The binder covers a largely hydrophobic patch on an outer membrane beta-barrel protein from Flavobacteriaceae. Methionines and leucines on the target's strands form its center, bordered by a proline-histidine loop and several basic side chains.

Target sequence: MTQVINAQGRWSGEFRPGFNIPLNDLGEEDLGLGFGFEAKIAYKMMPHLKIYGGWGWNAFETDTQDVNKMVDLDEMSFTFGLDLRLPMTDPPVTYFIYGGGVLGQIKLKDNQNTFNESSDYGLGWQLGGGLEFALTDYWSLKPDVRYRSLSRDIQINNVMTDVDLQYFAVGLGVCGRF

Starting minibinder, 72 residues: PREGYSPEELEALEAAEAADAAQDAANAEIFRRFMDGFFRYLLEELGVDPERVRRMEELFEIVKAYAREPEQ

In silico complex, binder last:
């Protein structure tokens, strides 16, 4: 029956599904709207600062009218960084900004299965922010917007090609403190 | 809110608040040491322009001061 009066959880976990809005093309083909998710764990180091680490997957397809020429782009990533809490004057809503590194891998695959190539993991970066709506003492909803930039070299048709991935993402995090 | 607590409960609450503040202070020192090392690495190993590193340090001093402010 012991409620730990002096222990407030400094840890939190978040699951964040979202949509990805690419800002660059894949060669001469446009990238279409993407979809993905991220799972993060964070630790409150100081009253307004958390450090976080996460894992995510984001998928894109080329926006082409020839479905036989469609190329899938997947980004697998580990993320890490800092999250700063900025309370509003009228609680219970806070806003946050975060930024850090993205250790990511890009995979390209056509729908004809004629190539399926992936990069090594490499370092990119991200910056985002949003609002946190407390639902309970332990649960919150965190709509956010994020910019991410990652560039990797991938061999396509025996030629090493730079693949740039820069995109905004809009997501809704479900966050639990423990 | 301290109203409605017994003396024992109030003492426990105050002890918990003190322990939480001590953890914040310990974490802030760890963070400071890590960031000092990171900025030194940028300068010495990566050769980042010293003026850019200085501006980053200035921004982080503002962030550190804000991050440590007590919750209201």
């Amino acid at each position: 029956m012991t409620q730990v009066i002096n222990a407030q959880g400094r840890w939190s976990g978040e699951f964040r599904p979202g949509f990805n809005i690419p800002l660059n093309d894949l060669g001469e083909e446009d990238l279409g709207l993407g979809f993905g998710f991220e799972a993060k764990i964070a630790y409150k180091m100081m009253p307004h600062l958390k450090i976080y680490g996460g894992w995510g997957w984001n998928a894109f397809e080329t926006d082409t009218q020839d479905v036989n020429k469609m190329v899938d782009l997947d980004e697998m990533s580990f993320t890490f960084g800092l999250d700063l809490r900025l309370p509003m004057t009228d609680p219970p809503v806070t806003y946050f900004i975060y930024g850090g590194g993205v250790l990511g891998q890009i995979k390209l695959k056509d729908n004809q299965n004629t190539f399926n190539e992936s990069s090594d993991y490499g370092l990119g970066w991200q910056l985002g922010g949003g609002l946190e709506f407390a639902l309970t003492d332990y649960w919150s909803l965190k709509p956010d917007v994020r910019y991410r930039s990652l560039s990797r070299d991938i061999q396509i048709n025996n030629v090493m090609t730079d693949v740039d991935l820069q995109y905004f993402a809009v997501g809704l995090g479900v966050c639990g403190r423990f | 809110p301290r109203e409605g607590y017994s003396p024992e409960e109030l003492e426990a609450l105050e002890a918990a608040e003190a322990a939480d503040a001590a953890q914040d202070a310990a974490n802030a020192e760890i963070f400071r040491r890590f960031m000092d090392g990171f900025f030194r690495y940028l300068l010495e190993e990566l050769g980042v322009d010293p003026e850019r590193v200085r501006r980053m340090e200035e921004l982080f001093e503002i962030v550190k001061a804000y991050a440590r402010e007590p919750e209201q």

Binder helix 1 runs from the target's Arg10 toward Met46, while helix 2 and the tail lie along target residues 44–49 and 82–87. All structures and binding outcomes here are computed, and none is measured. Each mutant is made from, and compared with, the best design so far, called the reference. Replacements always belong to the binder.

## Mutant 1: A16P/N27M

In binder helix 1, Ala16 has no steady target contact, while Asn27 hydrogen-bonds to target Tyr43 and the Met45 backbone and packs against Met45. Is A16P/N27M positive, negative or null for affinity?

Strongly negative, by prediction, and the reference stays. No reliable pose emerges. Proline may disrupt the helix, and methionine cannot reproduce the amide's hydrogen bonds; either could be responsible.

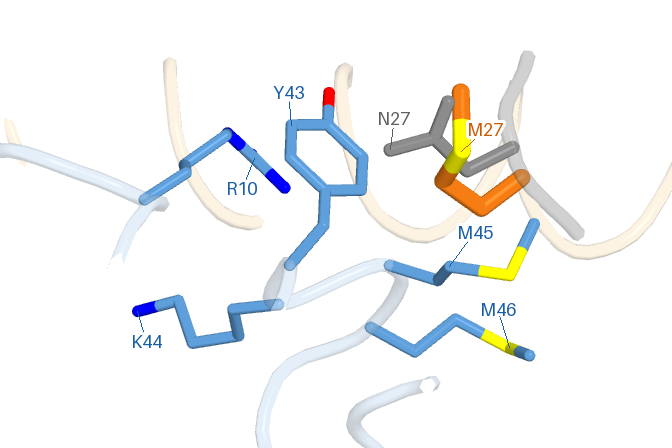
N27M laid onto the earlier pose near target Tyr43, Met45 and Met46, with the old side chain gray, the new one orange and target residues blue. The close-ups each come from a single predicted structure, whose polar contacts are dashed; the text goes by what most predictions agree on, which may be fewer bonds.

## Mutant 2: D24S/F31L

Binder Asp24 forms a salt bridge with target Arg10 and touches Pro47. Further along helix 1, Phe31 rests on target Met46, Leu49 and Leu82. Does D24S/F31L make a worse binder?

No, it is predicted to bind better, and it becomes the reference. Ser24 hydrogen-bonds to Arg10 and packs against Met46. Leu31 keeps only Met46, and binder Asn27 loses its bond to Tyr43. A small, uncharged residue may fit better beside the methionine, though neither replacement is tested alone.

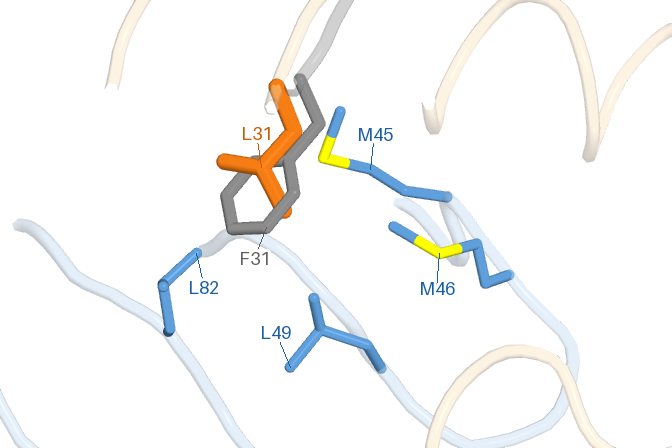
F31L beside target Met45, Met46, Leu49 and Leu82.

## Mutant 3: Y66K/E71D

Binder Tyr66, in helix 2, lies against target His48, Leu84 and Leu86 and hydrogen-bonds to the Arg85 backbone. The tail's Glu71 pairs with target Lys44 and Arg85 and touches Pro47. Is Y66K/E71D deleterious to binding?

Yes, severely so in the prediction, which finds no convincing pose. The pair is dropped. Lysine plausibly puts an unwelcome charge among the leucines, and the shorter aspartate may fall short of its basic partners.

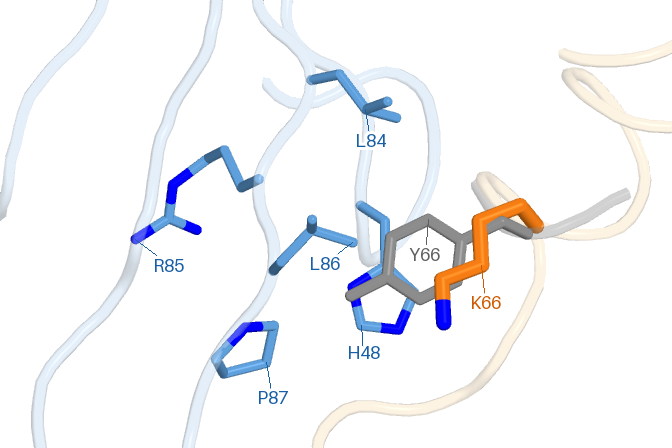
Y66K with target His48, Leu84, Arg85 and Leu86.

## Mutant 4: P1G/E71Y

Binder Pro1 makes no lasting target contact, whereas Glu71 has its salt bridges to target Lys44 and Arg85. Would P1G/E71Y likely compromise the binder's hold?

Yes, the modelled hold weakens, so the reference stands. Gly1 stays clear of the target. Tyr71 packs against Pro47, His48 and Pro87 and bonds to the Pro47 backbone, while binder Tyr66 gains a backbone hydrogen bond to His48. These additions apparently fail to repay the lost charge pairing.

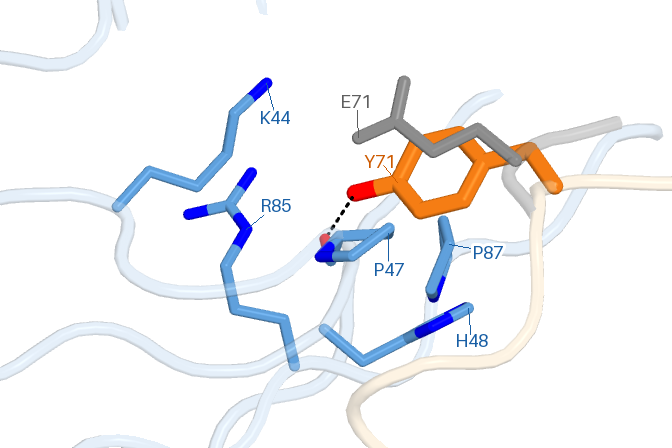
E71Y among target Lys44, Pro47, His48, Arg85 and Pro87.

## Mutant 5: A26K/K64Y

Neither Ala26 in binder helix 1 nor Lys64 in helix 2 steadily touches the target. Does A26K/K64Y rate as positive, negative or null for affinity?

Positive, the prediction says, and both replacements carry forward. The new side chains make no steady target contact either, so the interface offers no explanation. An effect on the binder's own helices is possible.

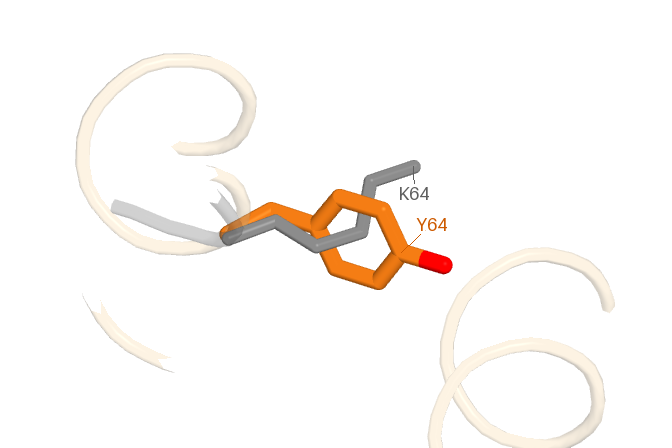
K64Y, with no target residue near enough to draw.

## Mutant 6: E29V/E69L

Binder Glu29, in helix 1, has no regular target partner, and Glu69 in the tail hydrogen-bonds through its backbone to target His48. Is the binder worse after E29V/E69L?

No, it is expected to bind about the same, and the reference is kept. Val29 stays off the target and Leu69 preserves the bond to His48, which evidently does not need an acidic side chain.

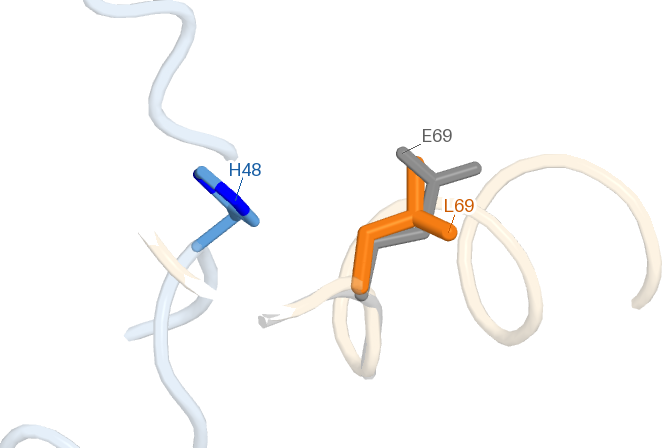
E69L next to target His48.

## Mutant 7: Y66W/R68I

In the reference, binder Tyr66 contacts target His48, Leu84, Leu86 and Pro87 and bonds to the Arg85 backbone. Nearby, binder Arg68 leans on target Met46. Is Y66W/R68I deleterious?

Yes, predicted binding falls, and the mutant is set aside. Trp66 keeps the leucines and Pro87 but loses His48 and the hydrogen bond. Ile68 leaves Met46 and only grazes Pro47. Either loss could matter, suggesting that shape and reach count for more here than added hydrophobicity.

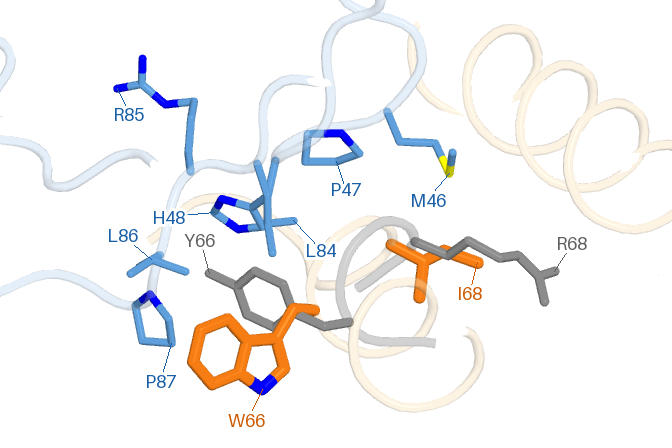
Y66W/R68I with target Met46, Pro47, His48 and residues 84–87.

## Mutant 8: Q23D/A28M

On binder helix 1, Gln23 packs against target Arg10 and Ala28 against target Met46. Would Q23D/A28M likely compromise the hold?

Yes, the computed hold is far weaker, with no dependable pose, and the reference remains. Methionine may be too large for the space alanine occupies. Aspartate could in principle pair with Arg10, but offers less surface for packing. The two effects cannot be separated.

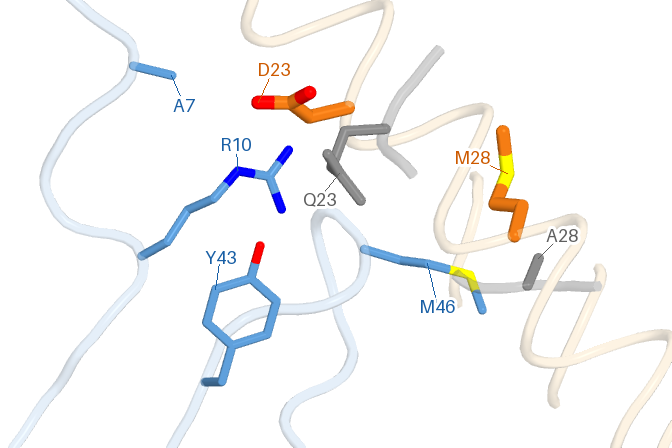
Q23D/A28M near target Arg10, Tyr43 and Met46.

## Mutant 9: E9M/Y66H

Binder Glu9, early in helix 1, has no steady target contact. Tyr66 sits against target His48, Leu84, Leu86 and Pro87, bonded to the Arg85 backbone. Is E9M/Y66H positive, negative or null for affinity?

Most likely null, by prediction, so neither replacement is adopted. Met9 just brushes target Met1. His66 retains all of tyrosine's contacts, including the hydrogen bond, which suggests that another modestly sized polar ring can do this job.

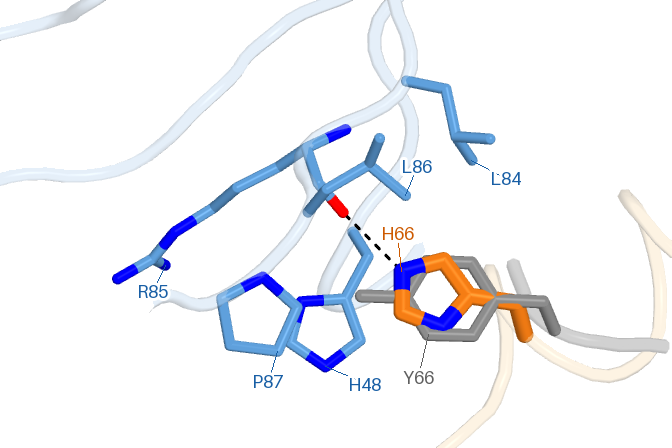
Y66H against target His48, Leu84, Arg85, Leu86 and Pro87.

## Mutant 10: E17M/L31W

In binder helix 1, Glu17 makes no stable target contact and Leu31 touches only target Met46. Does E17M/L31W leave a worse binder?

No, modelled binding is about the same, and the reference holds. Met17 finds no partner. Trp31 spreads over target Met45, Met46, Leu49 and Leu82, and binder Asn27 regains its bond to Tyr43. The patch appears to have room for a large ring, though the extra contacts bring no clear benefit.

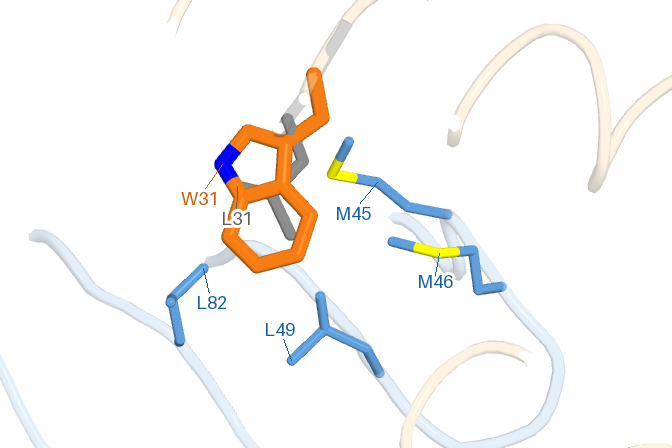
L31W over target Met45, Met46, Leu49 and Leu82.

## Mutant 11: L13W/E69Y

Binder Leu13, in helix 1, skims target Ile5, and Glu69 makes its backbone bond to target His48. Is L13W/E69Y deleterious?

Yes, it is predicted to be, and it goes no further. Trp13 packs against target Thr2 and binder Pro70 against His48, but Tyr69 loses the backbone bond. Also gone are binder Ala67's bond to His48, Glu71's salt bridge to Lys44 and Leu31's contact with Met46. Since leucine was tolerated at 69, the bulkier ring may displace the tail, or Trp13 may shift the whole binder.

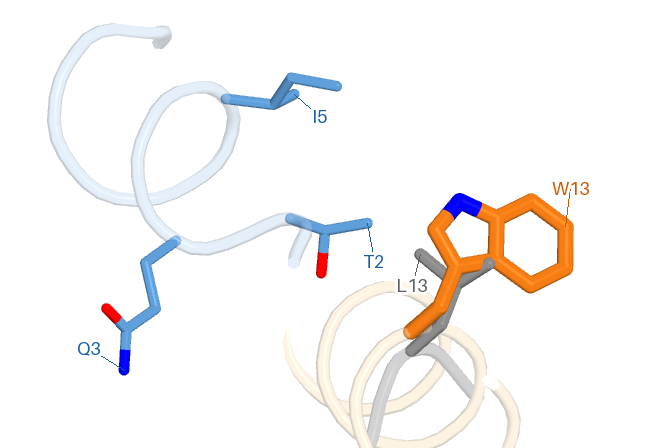
L13W near target Thr2, Gln3 and Ile5.

## Mutant 12: L31F/M35F

Binder Leu31 rests on target Met46, while Met35, a helical turn further on, has no steady target contact. Would L31F/M35F likely compromise the hold?

Unlikely; the hold is predicted to tighten, and this mutant becomes the reference. The restored Phe31 covers target Met45, Met46, Leu49 and Leu82, and Phe35 lightly touches Leu82. Binder Asn27 bonds to Tyr43 again, and binder Tyr64 now reaches Met46. Trp31 made similar contacts without a gain, so coverage alone is probably not the reason; the two phenylalanines may settle well together.

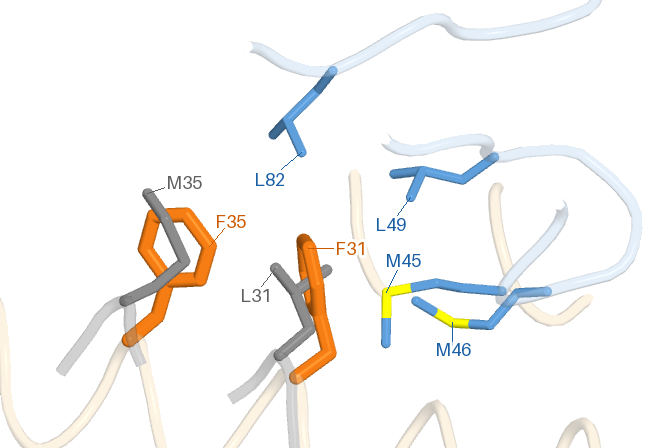
L31F/M35F beside target Met45, Met46, Leu49 and Leu82.

## Mutant 13: R52I/L59F

Arg52 and Leu59, both in binder helix 2, lack steady target contacts. Does R52I/L59F rate as positive, negative or null for affinity?

Null, according to the prediction, leaving the reference unchanged. Neither Ile52 nor Phe59 engages the target, so their hydrophobic surface presumably has nothing to add.

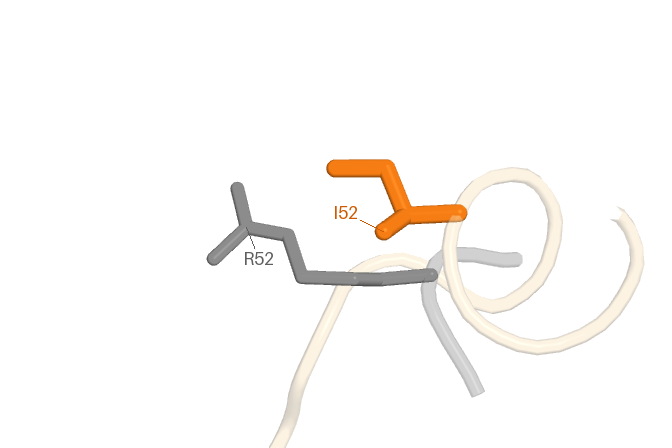
R52I, with no target residue within drawing range.

## Mutant 14: A67K/P70M

Binder Ala67 nestles against target Met46 and Leu49, its backbone hydrogen-bonded to that of His48. In the tail, Pro70 lightly touches target Pro47 and His48. Is the binder worse after A67K/P70M?

Yes, it is predicted to bind far worse, and the pair is discarded. No trustworthy pose is found. A long, charged lysine probably fits poorly in this tight hydrophobic spot, and losing proline may also loosen the tail.

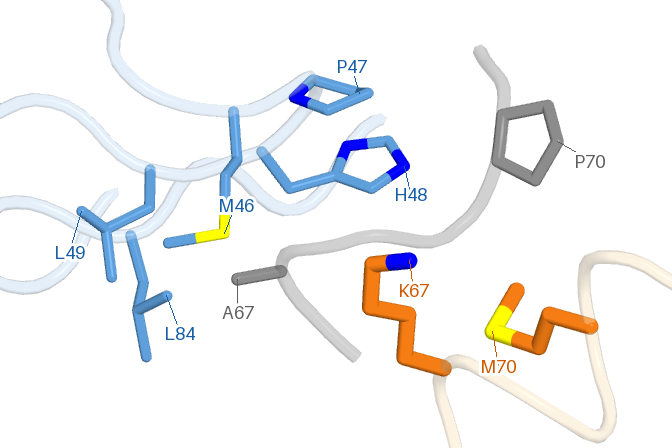
A67K/P70M laid onto the earlier pose by target Met46, Pro47, His48 and Leu49.

## Mutant 15: A67Y/E71R

Binder Ala67 contacts target Met46 and Leu49 and bonds to the His48 backbone, while Glu71 pairs with target Lys44 and touches Pro47. Is A67Y/E71R deleterious?

Yes, strongly so in the model, and the reference stays. Tyr67 packs against His48, Leu49, Leu84 and Arg85, trading the His48 bond for one to the Arg85 backbone. Binder Tyr66 loses its His48 contact and Arg85 bond, Tyr64 leaves Met46, and Arg71 has no steady partner. The new ring seems to displace its neighbor, while arginine is probably repelled by the basic rim.

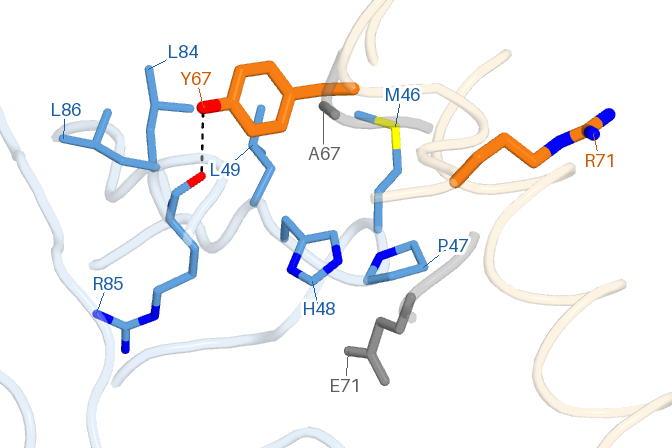
A67Y/E71R with target Met46, Pro47, His48, Leu49, Leu84 and Arg85.

## What the target wants

The best design is mutant 12, predicted to bind far better than the start through a confidently modelled interface. It carries D24S/A26K/M35F/K64Y, with position 31 back to phenylalanine.

Final sequence: PREGYSPEELEALEAAEAADAAQSAKNAEIFRRFFDGFFRYLLEELGVDPERVRRMEELFEIVYAYAREPEQ

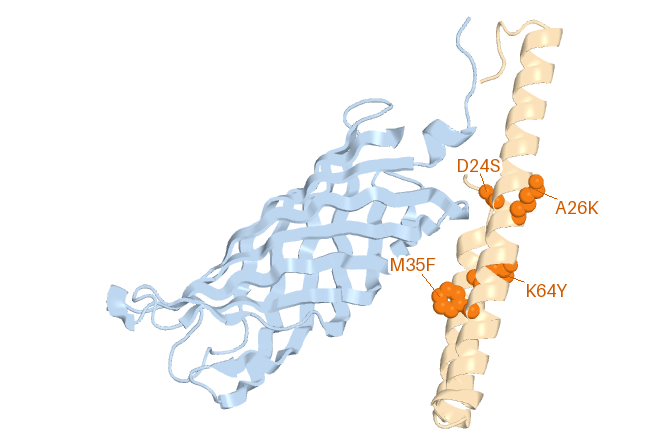
The final complex, with the target pale blue, the binder pale orange and side chains that differ from the start as orange spheres.

The predictions favor hydrophobic cover for target Met45, Met46, Leu49 and Leu82. Binder Phe31 provides it, accompanied by Phe35, although leucine and tryptophan also fit at 31. Binder Tyr64 and Arg68 add packing on Met46, and Val63 on Leu84. Closest to Met46, the favored designs keep small alanines at binder positions 28 and 67.

Around that center, the predictions favor matched polar partners: binder Asp20, Gln23 and Ser24 at target Arg10, Asn27 at Tyr43 and the Met45 backbone, and Glu71 at Lys44. Position 66 suits tyrosine or histidine, which can both pack and bond to the Arg85 backbone. The backbones of binder residues 67 and 69 should stay bonded to target His48.

Because replacements came in pairs, individual blame is uncertain. Still, the predictions argue against bulk at 28 or 67, lysine or tryptophan at 66, replacing Glu71, and proline in the middle of helix 1.